User: The target is a putative pre-16S rRNA nuclease from Alphaproteobacteria, possibly one domain of it: MAIRNLMELKASLPRNGRLMGLDLGEKTIGLAVSDPGLSVASPVGTIRRTKFTQDAQELARAMRDRDVRALVVGLPVNMDGTEGPRCQSVREFSRLLLQRPQLFGFEPEIAFWDERLSTSAVERMMIGWDMTRKRRDEVVDKMAAAYILQGALDRLRQGDAAPGGSDDERDEDGDTDGEDGGGDGGGE

The starting minibinder is: SKEEIREEIEELKEMIPLLKYMKKNVKKQMKIYGYDNRHLRRFYRFFKTQIKVYKKKLKEAKKKLQ

The predicted pose of the binder on its target:
Amino acid sequence: MAIRNLMELKASLPRNGRLMGLDLGEKTIGLAVSDPGLSVASPVGTIRRTKFTQDAQELARAMRDRDVRALVVGLPVNMDGTEGPRCQSVREFSRLLLQRPQLFGFEPEIAFWDERLSTSAVERMMIGWDMTRKRRDEVVDKMAAAYILQGALDRLRQGDAAPGGSDDERDEDGDTDGEDGGGDGGGE
Amino acid sequence: SKEEIREEIEELKEMIPLLKYMKKNVKKQMKIYGYDNRHLRRFYRFFKTQIKVYKKKLKEAKKKLQ
């Protein structure tokens, strides 16, 4: 029913509860969903925006279809920590959602996630790549929500951070996927 | 809904090489700007993870078609 900080949002989840990430754009809303273990974000689609009520109904359907009641909404804070008009729009959309629980059939819970390195940062990084503008836009639309949600999931994992752990592990990258993952951290 | 599954498979097949391309380009930027750049490392890790996510989705979609 309310805006929460990220840790409060996690605490309110039922066992095996999942989170949904939102990337609110002018023309689209990007969607991503977490696994029940809150480890990995997966893109799950895009809502083409029309008007608020239709957008909210599509969001509610996506949430019900995946048994999700909690949202992590990207908040495009300026690099200096201040909030501009885009942040105001995100907060207004979220406020309107919370005023209309009947559209959902439940009361959604919302946490904001600071995304200073969000869509713009991904786009800027990609300008020097050999890609058309249209292809860059397609990738950004599909990935931004997952990037937002993954940042929040990573922050939640840091809440249980192991003593002396290191984030500096460099992967040997021979473009060979997938076989380092023998049991998680244990037993070797 | 086999046709929907086949469409999903084609989208996943298209996306995986693109994600690999993005991962390689982030690593190239890390060589230029330094491996200690937290933002570049975060992008690299993100794309590496998404490749695994998409490969898993592809395996599961192919099983549903059988």
């Amino acid at each position: 029913m309310a805006i929460r900080n990220l840790m409060e949002l996690k605490a309110s989840l039922p066992r095996n509860g999942r989170l949904m990430g939102l990337d609110l754009g002018e023309k689209t809303i990007g969607l991503a969903v977490s696994d029940p273990g809150l480890s990995v974000a997966s893109p799950v689609g895009t809502i083409r925006r029309t008007k608020f009520t239709q957008d909210a109904q599509e969001l509610a359907r996506a949430m019900r279809d995946r048994d999700v009641r909690a949202l992590v909404v990207g908040l495009p804070v300026n690099m200096d920590g201040t909030e501009g008009p885009r942040c105001q729009s995100v907060r207004e959309f979220s406020r309107l959602l919370l005023q209309r629980p009947q559209l959902f059939g439940f009361e959604p819970e919302i946490a904001f996630w600071d995304e200073r390195l969000s869509t713009s940062a991904v786009e800027r990084m990609m300008i020097g790549w050999d890609m058309t503008r249209k292809r860059r836009d397609e990738v950004v639309d599909k990935m931004a929500a997952a990037y937002i949600l993954q940042g929040a999931l990573d922050r939640l994992r840091q809440g249980d951070a192991a003593p002396g752990g290191s984030d500096d592990e460099r992967d040997e990258d021979g473009d060979t996927d997938g076989e380092d993952g023998g049991g998680d951290g244990g037993g070797e | 809904s086999k046709e929907e599954i086949r469409e999903e498979i084609e989208e996943l097949k298209e996306m995986i090489p693109l994600l690999k391309y993005m991962k390689k380009n982030v690593k190239k930027q890390m060589k230029i700007y330094g491996y200690d750049n937290r933002h570049l490392r975060r992008f690299y890790r993100f794309f590496k993870t998404q490749i695994k996510v998409y490969k898993k989705k592809l395996k599961e979609a192919k099983k549903k078609l059988q």

Where does it sit?

Model: The structures and the effect of each mutation come from a computed model of the interface, with no laboratory measurement. Binder helix 1 lies against target Met125, Met126, Trp129 and Val139. Helix 2 covers the target helix bearing Met143, Ala146, Tyr147 and Gln150, and reaches the strand from Ala41 to Pro43. Each mutant is compared with the incumbent, the best design so far.

User: What does M22Y do?

Model: It is predicted to be damaging. Met22, in binder helix 1, rests against target Met126, Trp129 and Val139. Tyrosine keeps these and adds Met131, but the binder shifts, suggesting that the rigid ring is harder to accommodate.

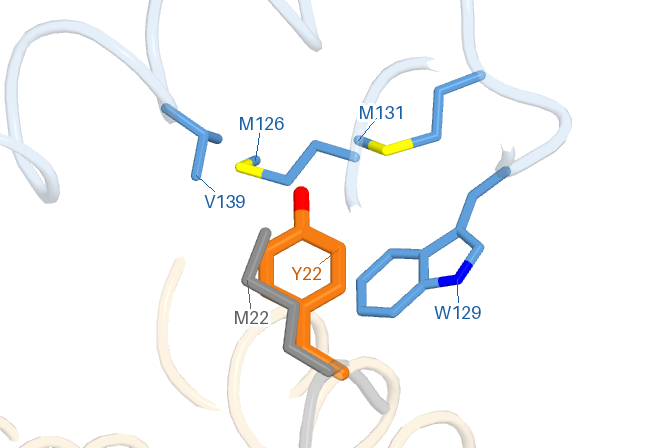
M22Y, with the old side chain gray, the new one orange, and target Met126, Trp129, Met131 and Val139 blue. The close-ups each come from a single predicted structure, whose polar contacts are dashed; a bond that most other predictions lack is treated as absent in the text.

User: And L18A?

Model: It is predicted to be tolerated, so the incumbent stays. This helix 1 position trades target Arg135 and Val139 for Trp129. As the binder moves, its Pro17 and Leu19 reach target Trp129 and Met143 respectively, which may compensate for the smaller side chain.

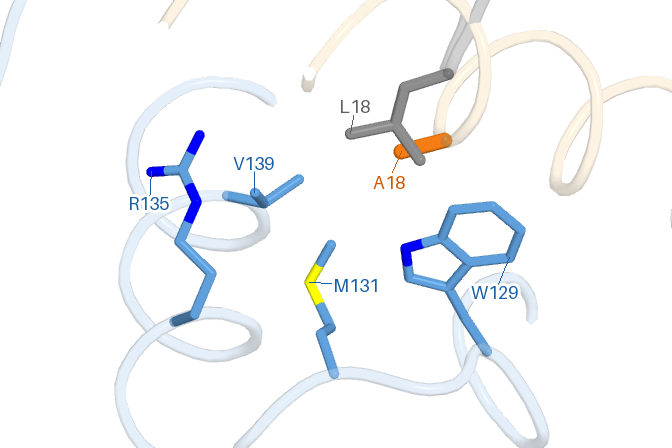
L18A beside target Trp129, Arg135 and Val139.

User: What about T49I?

Model: It is predicted to stabilize the complex and becomes the incumbent. In binder helix 2, isoleucine keeps threonine's contact with target Val40 and also reaches Gln150. A larger, nonpolar side chain probably fills the space between that loop and helix better. The gain comes despite a lost salt bridge from binder Lys55 to target Asp177.

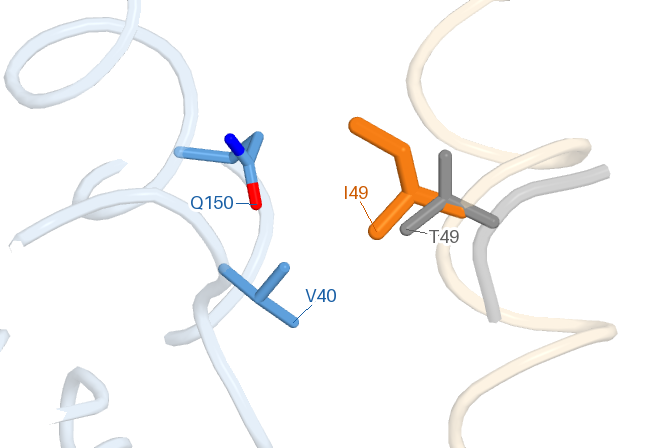
T49I with target Val40 and Gln150.

User: How does M22A+K62Q fare?

Model: The pair is predicted to be neutral and is not kept. Binder Ala22 gives up methionine's hydrophobic contacts and only grazes target Met126, while position 62 has no lasting contact either way. The binder resettles with its Leu19 against target Met143 and its Asn25 hydrogen bonded to the target backbone at Met125, perhaps offsetting the loss.

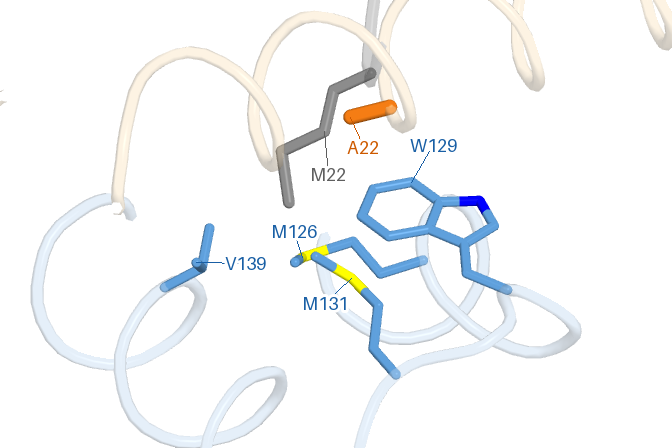
M22A near target Met126, Trp129, Met131 and Val139.

User: What happens with K23R+Y54T?

Model: This mutant is predicted to destabilize the complex. Binder Arg23 gains a salt bridge to target Asp177, but in helix 2, Thr54 loses the tyrosine's hold on target Pro43 and Met143. The missing ring is the likelier cause, though the two mutations are not separated here.

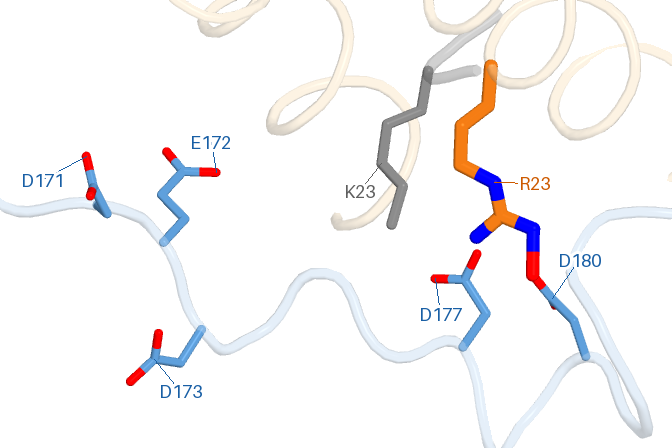
K23R near target Asp171, Glu172, Asp173, Asp177 and Asp180.

User: And F46V?

Model: It is predicted to be severely damaging. Phe46, in binder helix 2, nestles among target Met143, Ala146, Tyr147 and Gln150. With valine, the binder cannot be placed reliably, so there are no new contacts to interpret. A short, branched side chain presumably cannot cover the same surface.

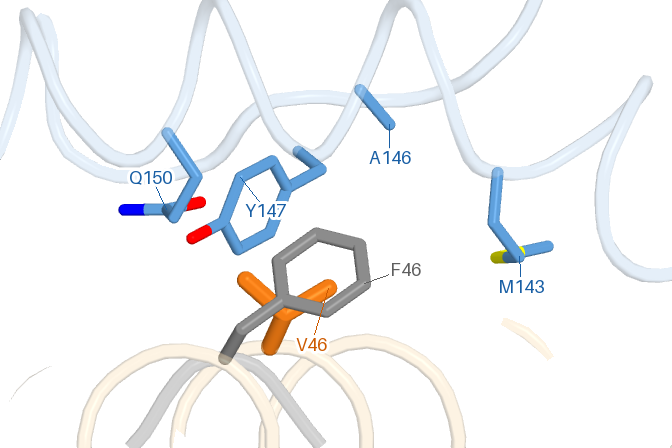
F46V with target Met143, Ala146, Tyr147 and Gln150.

User: What about F46Y?

Model: Tyrosine is predicted to be damaging. The ring still meets target Ala146, Tyr147 and Gln150, and a hydrogen bond forms to the Met143 backbone. However, the binder shifts, and its Leu18 and Tyr21 lose contacts with target Arg135, Asp130 and Met131. Making room for the hydroxyl may cost more than the bond returns.

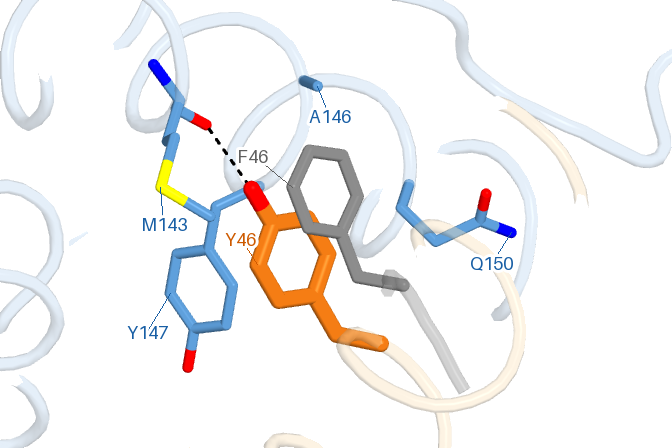
F46Y among target Met143, Ala146, Tyr147 and Gln150.

User: What does K23R+R41E do?

Model: It is predicted to be tolerated, without displacing the incumbent. Binder Arg23 touches target Glu172, while Glu41 in helix 2 loses arginine's faint contact with target Asp167. Both partners lie in the target's acidic, probably flexible tail, which may explain the lack of effect.

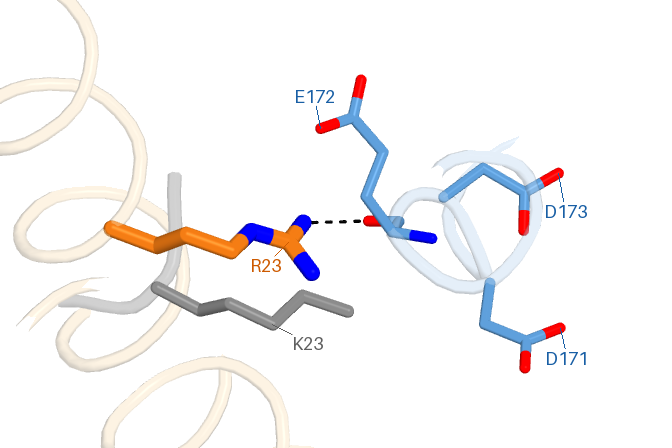
K23R beside target Asp171, Glu172 and Asp173.

User: And K23M?

Model: The change is predicted to be neutral and is left behind. Neither lysine nor methionine at this helix 1 position holds a steady target contact, so the charge appears dispensable.

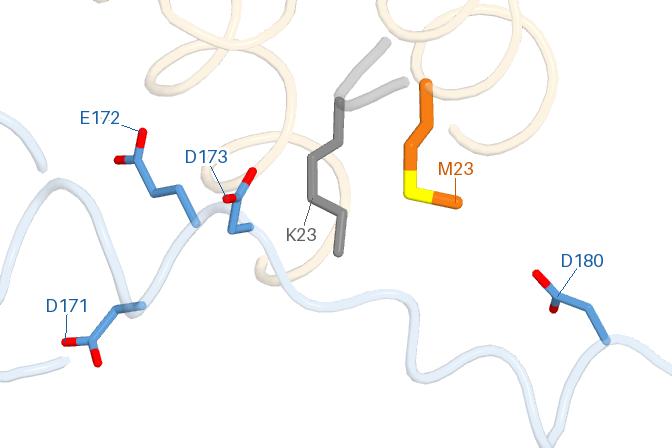
K23M near target Asp171, Glu172, Asp173 and Asp180.

User: How does Y54K fare?

Model: It is predicted to destabilize the complex greatly. Binder Tyr54 lies across target Pro43 and Met143, whereas lysine merely brushes Pro43. Binder Val53 also leaves target Ser42, and binder Lys57 loses its hydrogen bond to the Pro43 backbone. New polar contacts elsewhere do not rescue it. Together with the threonine mutant, this suggests that the ring secures helix 2 beside the target strand.

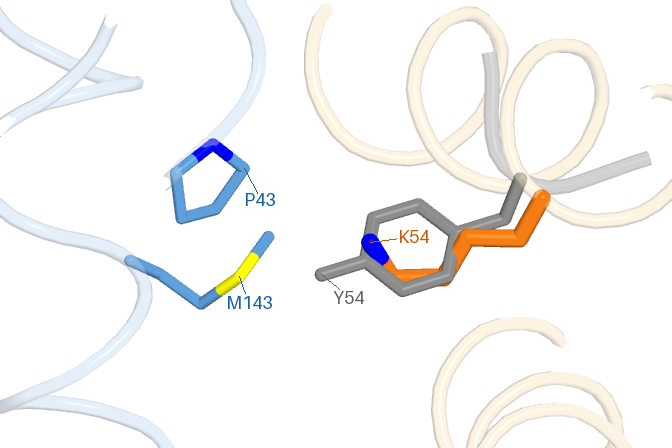
Y54K with target Pro43 and Met143.

User: What about I49A?

Model: Alanine here is predicted to be damaging. It loses isoleucine's contacts with target Val40 and Gln150, the binder moves, and a salt bridge from binder Arg45 to target Asp154 breaks. With isoleucine ahead of both threonine and alanine, nonpolar bulk seems to matter.

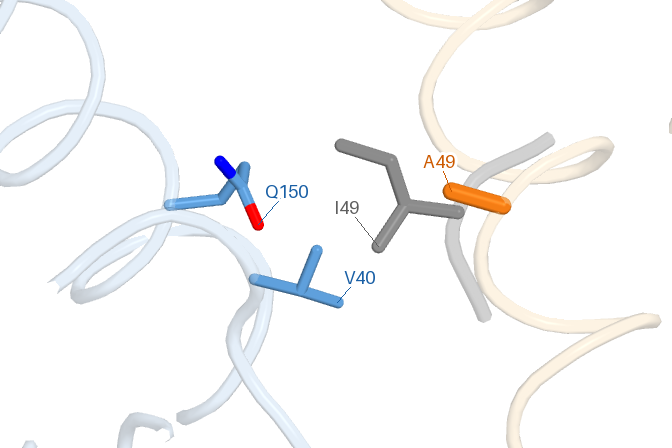
I49A beside target Val40 and Gln150.

User: And F46I?

Model: This mutation is predicted to be strongly damaging. No reliable arrangement emerges once the ring leaves its place between target Met143 and Gln150. As with valine, hydrophobicity alone seems a poor substitute for phenylalanine's flat shape and reach.

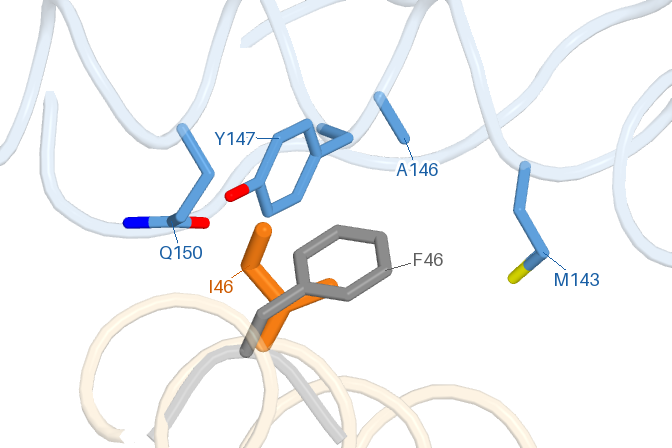
F46I laid onto the incumbent's pose, with target Met143, Ala146, Tyr147 and Gln150.

User: What does M15G do?

Model: It is predicted to destabilize the complex. Met15, in binder helix 1, leans on target Val139 and Lys142, and glycine reaches neither. Binder Tyr54 also slips off target Pro43. Besides removing packing, glycine may loosen the helix.

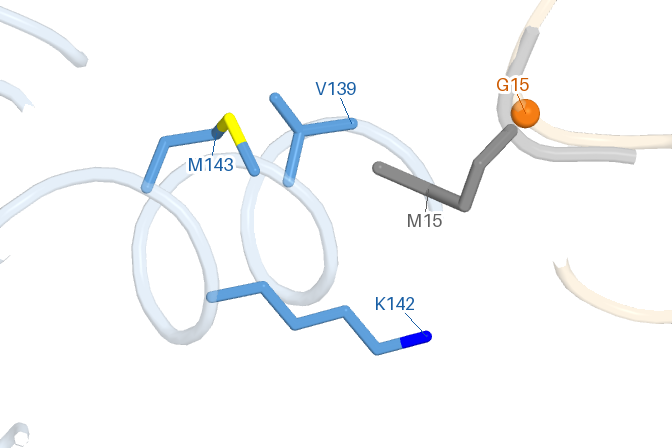
M15G near target Val139, Lys142 and Met143.

User: What happens with E14A+F46Y?

Model: Together they are predicted to be severely damaging. Binder Tyr46 keeps phenylalanine's neighbors and again bonds to the target Met143 backbone. Binder position 14 only skims target Arg135, before and after. The pair fares worse than F46Y alone, hinting that E14A adds a cost here, perhaps through lost charge attraction, but the contacts do not explain it.

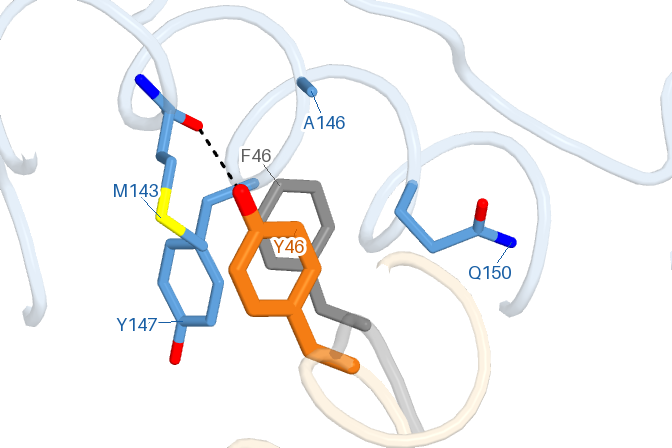
F46Y with target Met143, Ala146, Tyr147 and Gln150.

User: And M22A+F43L?

Model: This pair is predicted to be advantageous and joins T49I in the incumbent. Binder Ala22 leaves methionine's partners for target Met125. In helix 2, Leu43 keeps target Ala121 and Tyr147 but releases Val122 and Met125. The binder repositions, bringing its Pro17 and Leu18 onto target Trp129, with Leu18 also exchanging target Arg135 for Met126. Two smaller side chains may let helix 1 settle better. Since M22A is neutral alongside K62Q, F43L probably contributes, but neither is tested alone.

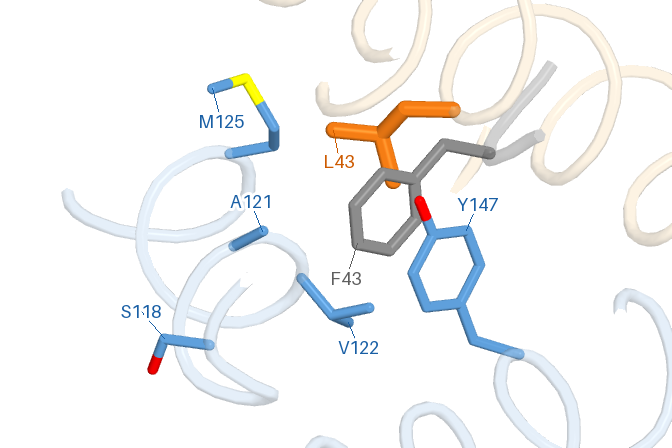
F43L among target Ala121, Val122, Met125 and Tyr147.

User: How does F46A fare?

Model: It is predicted to destabilize the complex sharply. Alanine retains target Tyr147 but loses Met143, Ala146 and Gln150, and the binder shifts. Added packing between binder Arg45 and target Asp154 apparently cannot make up for the vacated space.

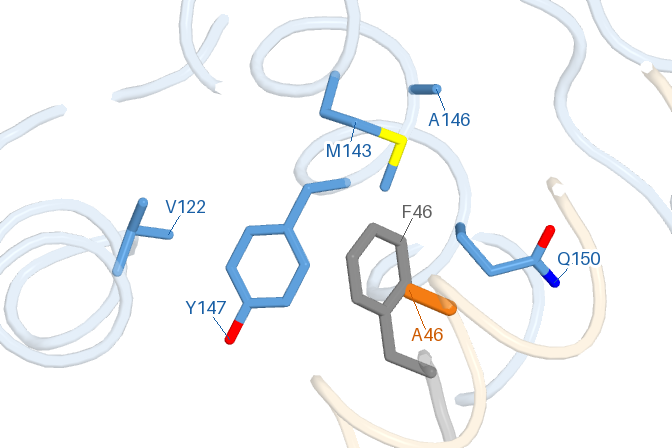
F46A beside target Met143, Ala146, Tyr147 and Gln150.

User: What about Q29E+K52G?

Model: The mutant is predicted to be tolerated, and the incumbent stands. Glu29, in binder helix 1, keeps glutamine's contact with target Met125 and adds a salt bridge to Arg124. Binder position 52 has no steady contact either way. The bridge may be worth little, or glycine in helix 2 may cancel its benefit.

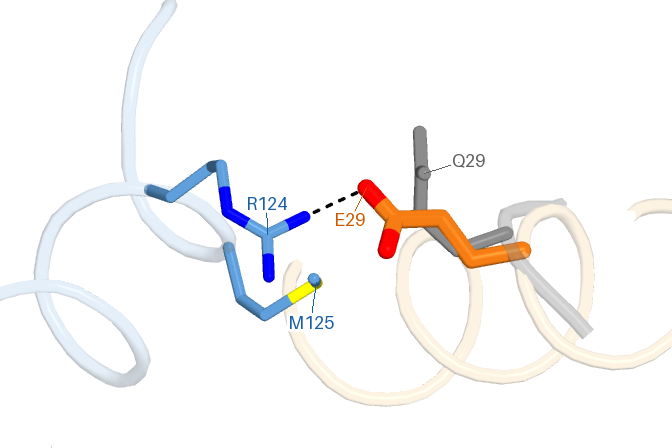
Q29E with target Arg124 and Met125.

User: And K56R?

Model: It is predicted to be neutral and is not adopted. The swap preserves the charge at a helix 2 position where neither side chain consistently engages the target.

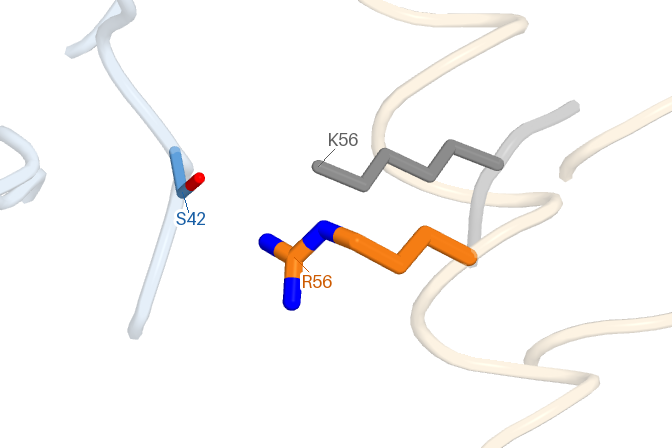
K56R near target Ser42.

User: Which design is best overall?

Model: The one carrying M22A+F43L+T49I, whose confidently modelled interface is predicted to be far better than the starting one: SKEEIREEIEELKEMIPLLKYAKKNVKKQMKIYGYDNRHLRRLYRFFKIQIKVYKKKLKEAKKKLQ

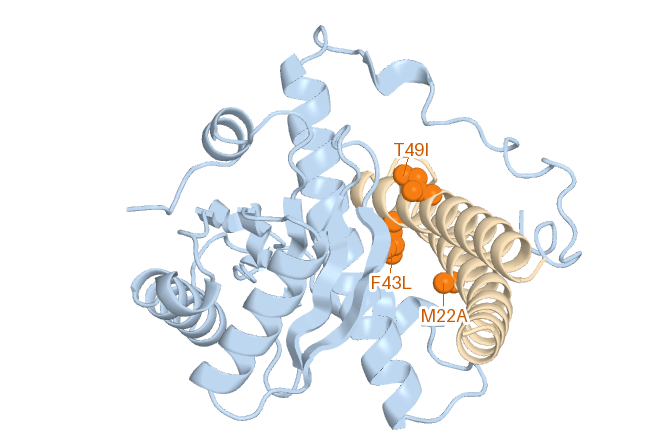
The final complex, with the target pale blue, the binder pale orange, and the side chains changed by M22A+F43L+T49I as orange spheres.

User: What does this target want from a binder?

Model: The predictions favor a closely fitted hydrophobic face. On binder helix 2, that means Phe46 against target Met143, Ala146, Tyr147 and Gln150, the Tyr54 ring across target Pro43 and Met143, and nonpolar bulk like Ile49 beside target Gln150. Binder Gln50 and Lys57 add hydrogen bonds to the target strand's backbone, though neither is tested by mutation.

On helix 1, they favor keeping Met15 against target Val139, and pairing a small Ala22 with Leu43 on helix 2. In that arrangement, binder Pro17, Leu18 and Tyr21 gather around target Trp129.

They disfavor aliphatic residues or tyrosine at binder position 46, lysine and probably threonine at 54, alanine at 49, glycine at 15 and tyrosine at 22. Changing peripheral charges, including those facing the target's acidic tail, brings no predicted gain.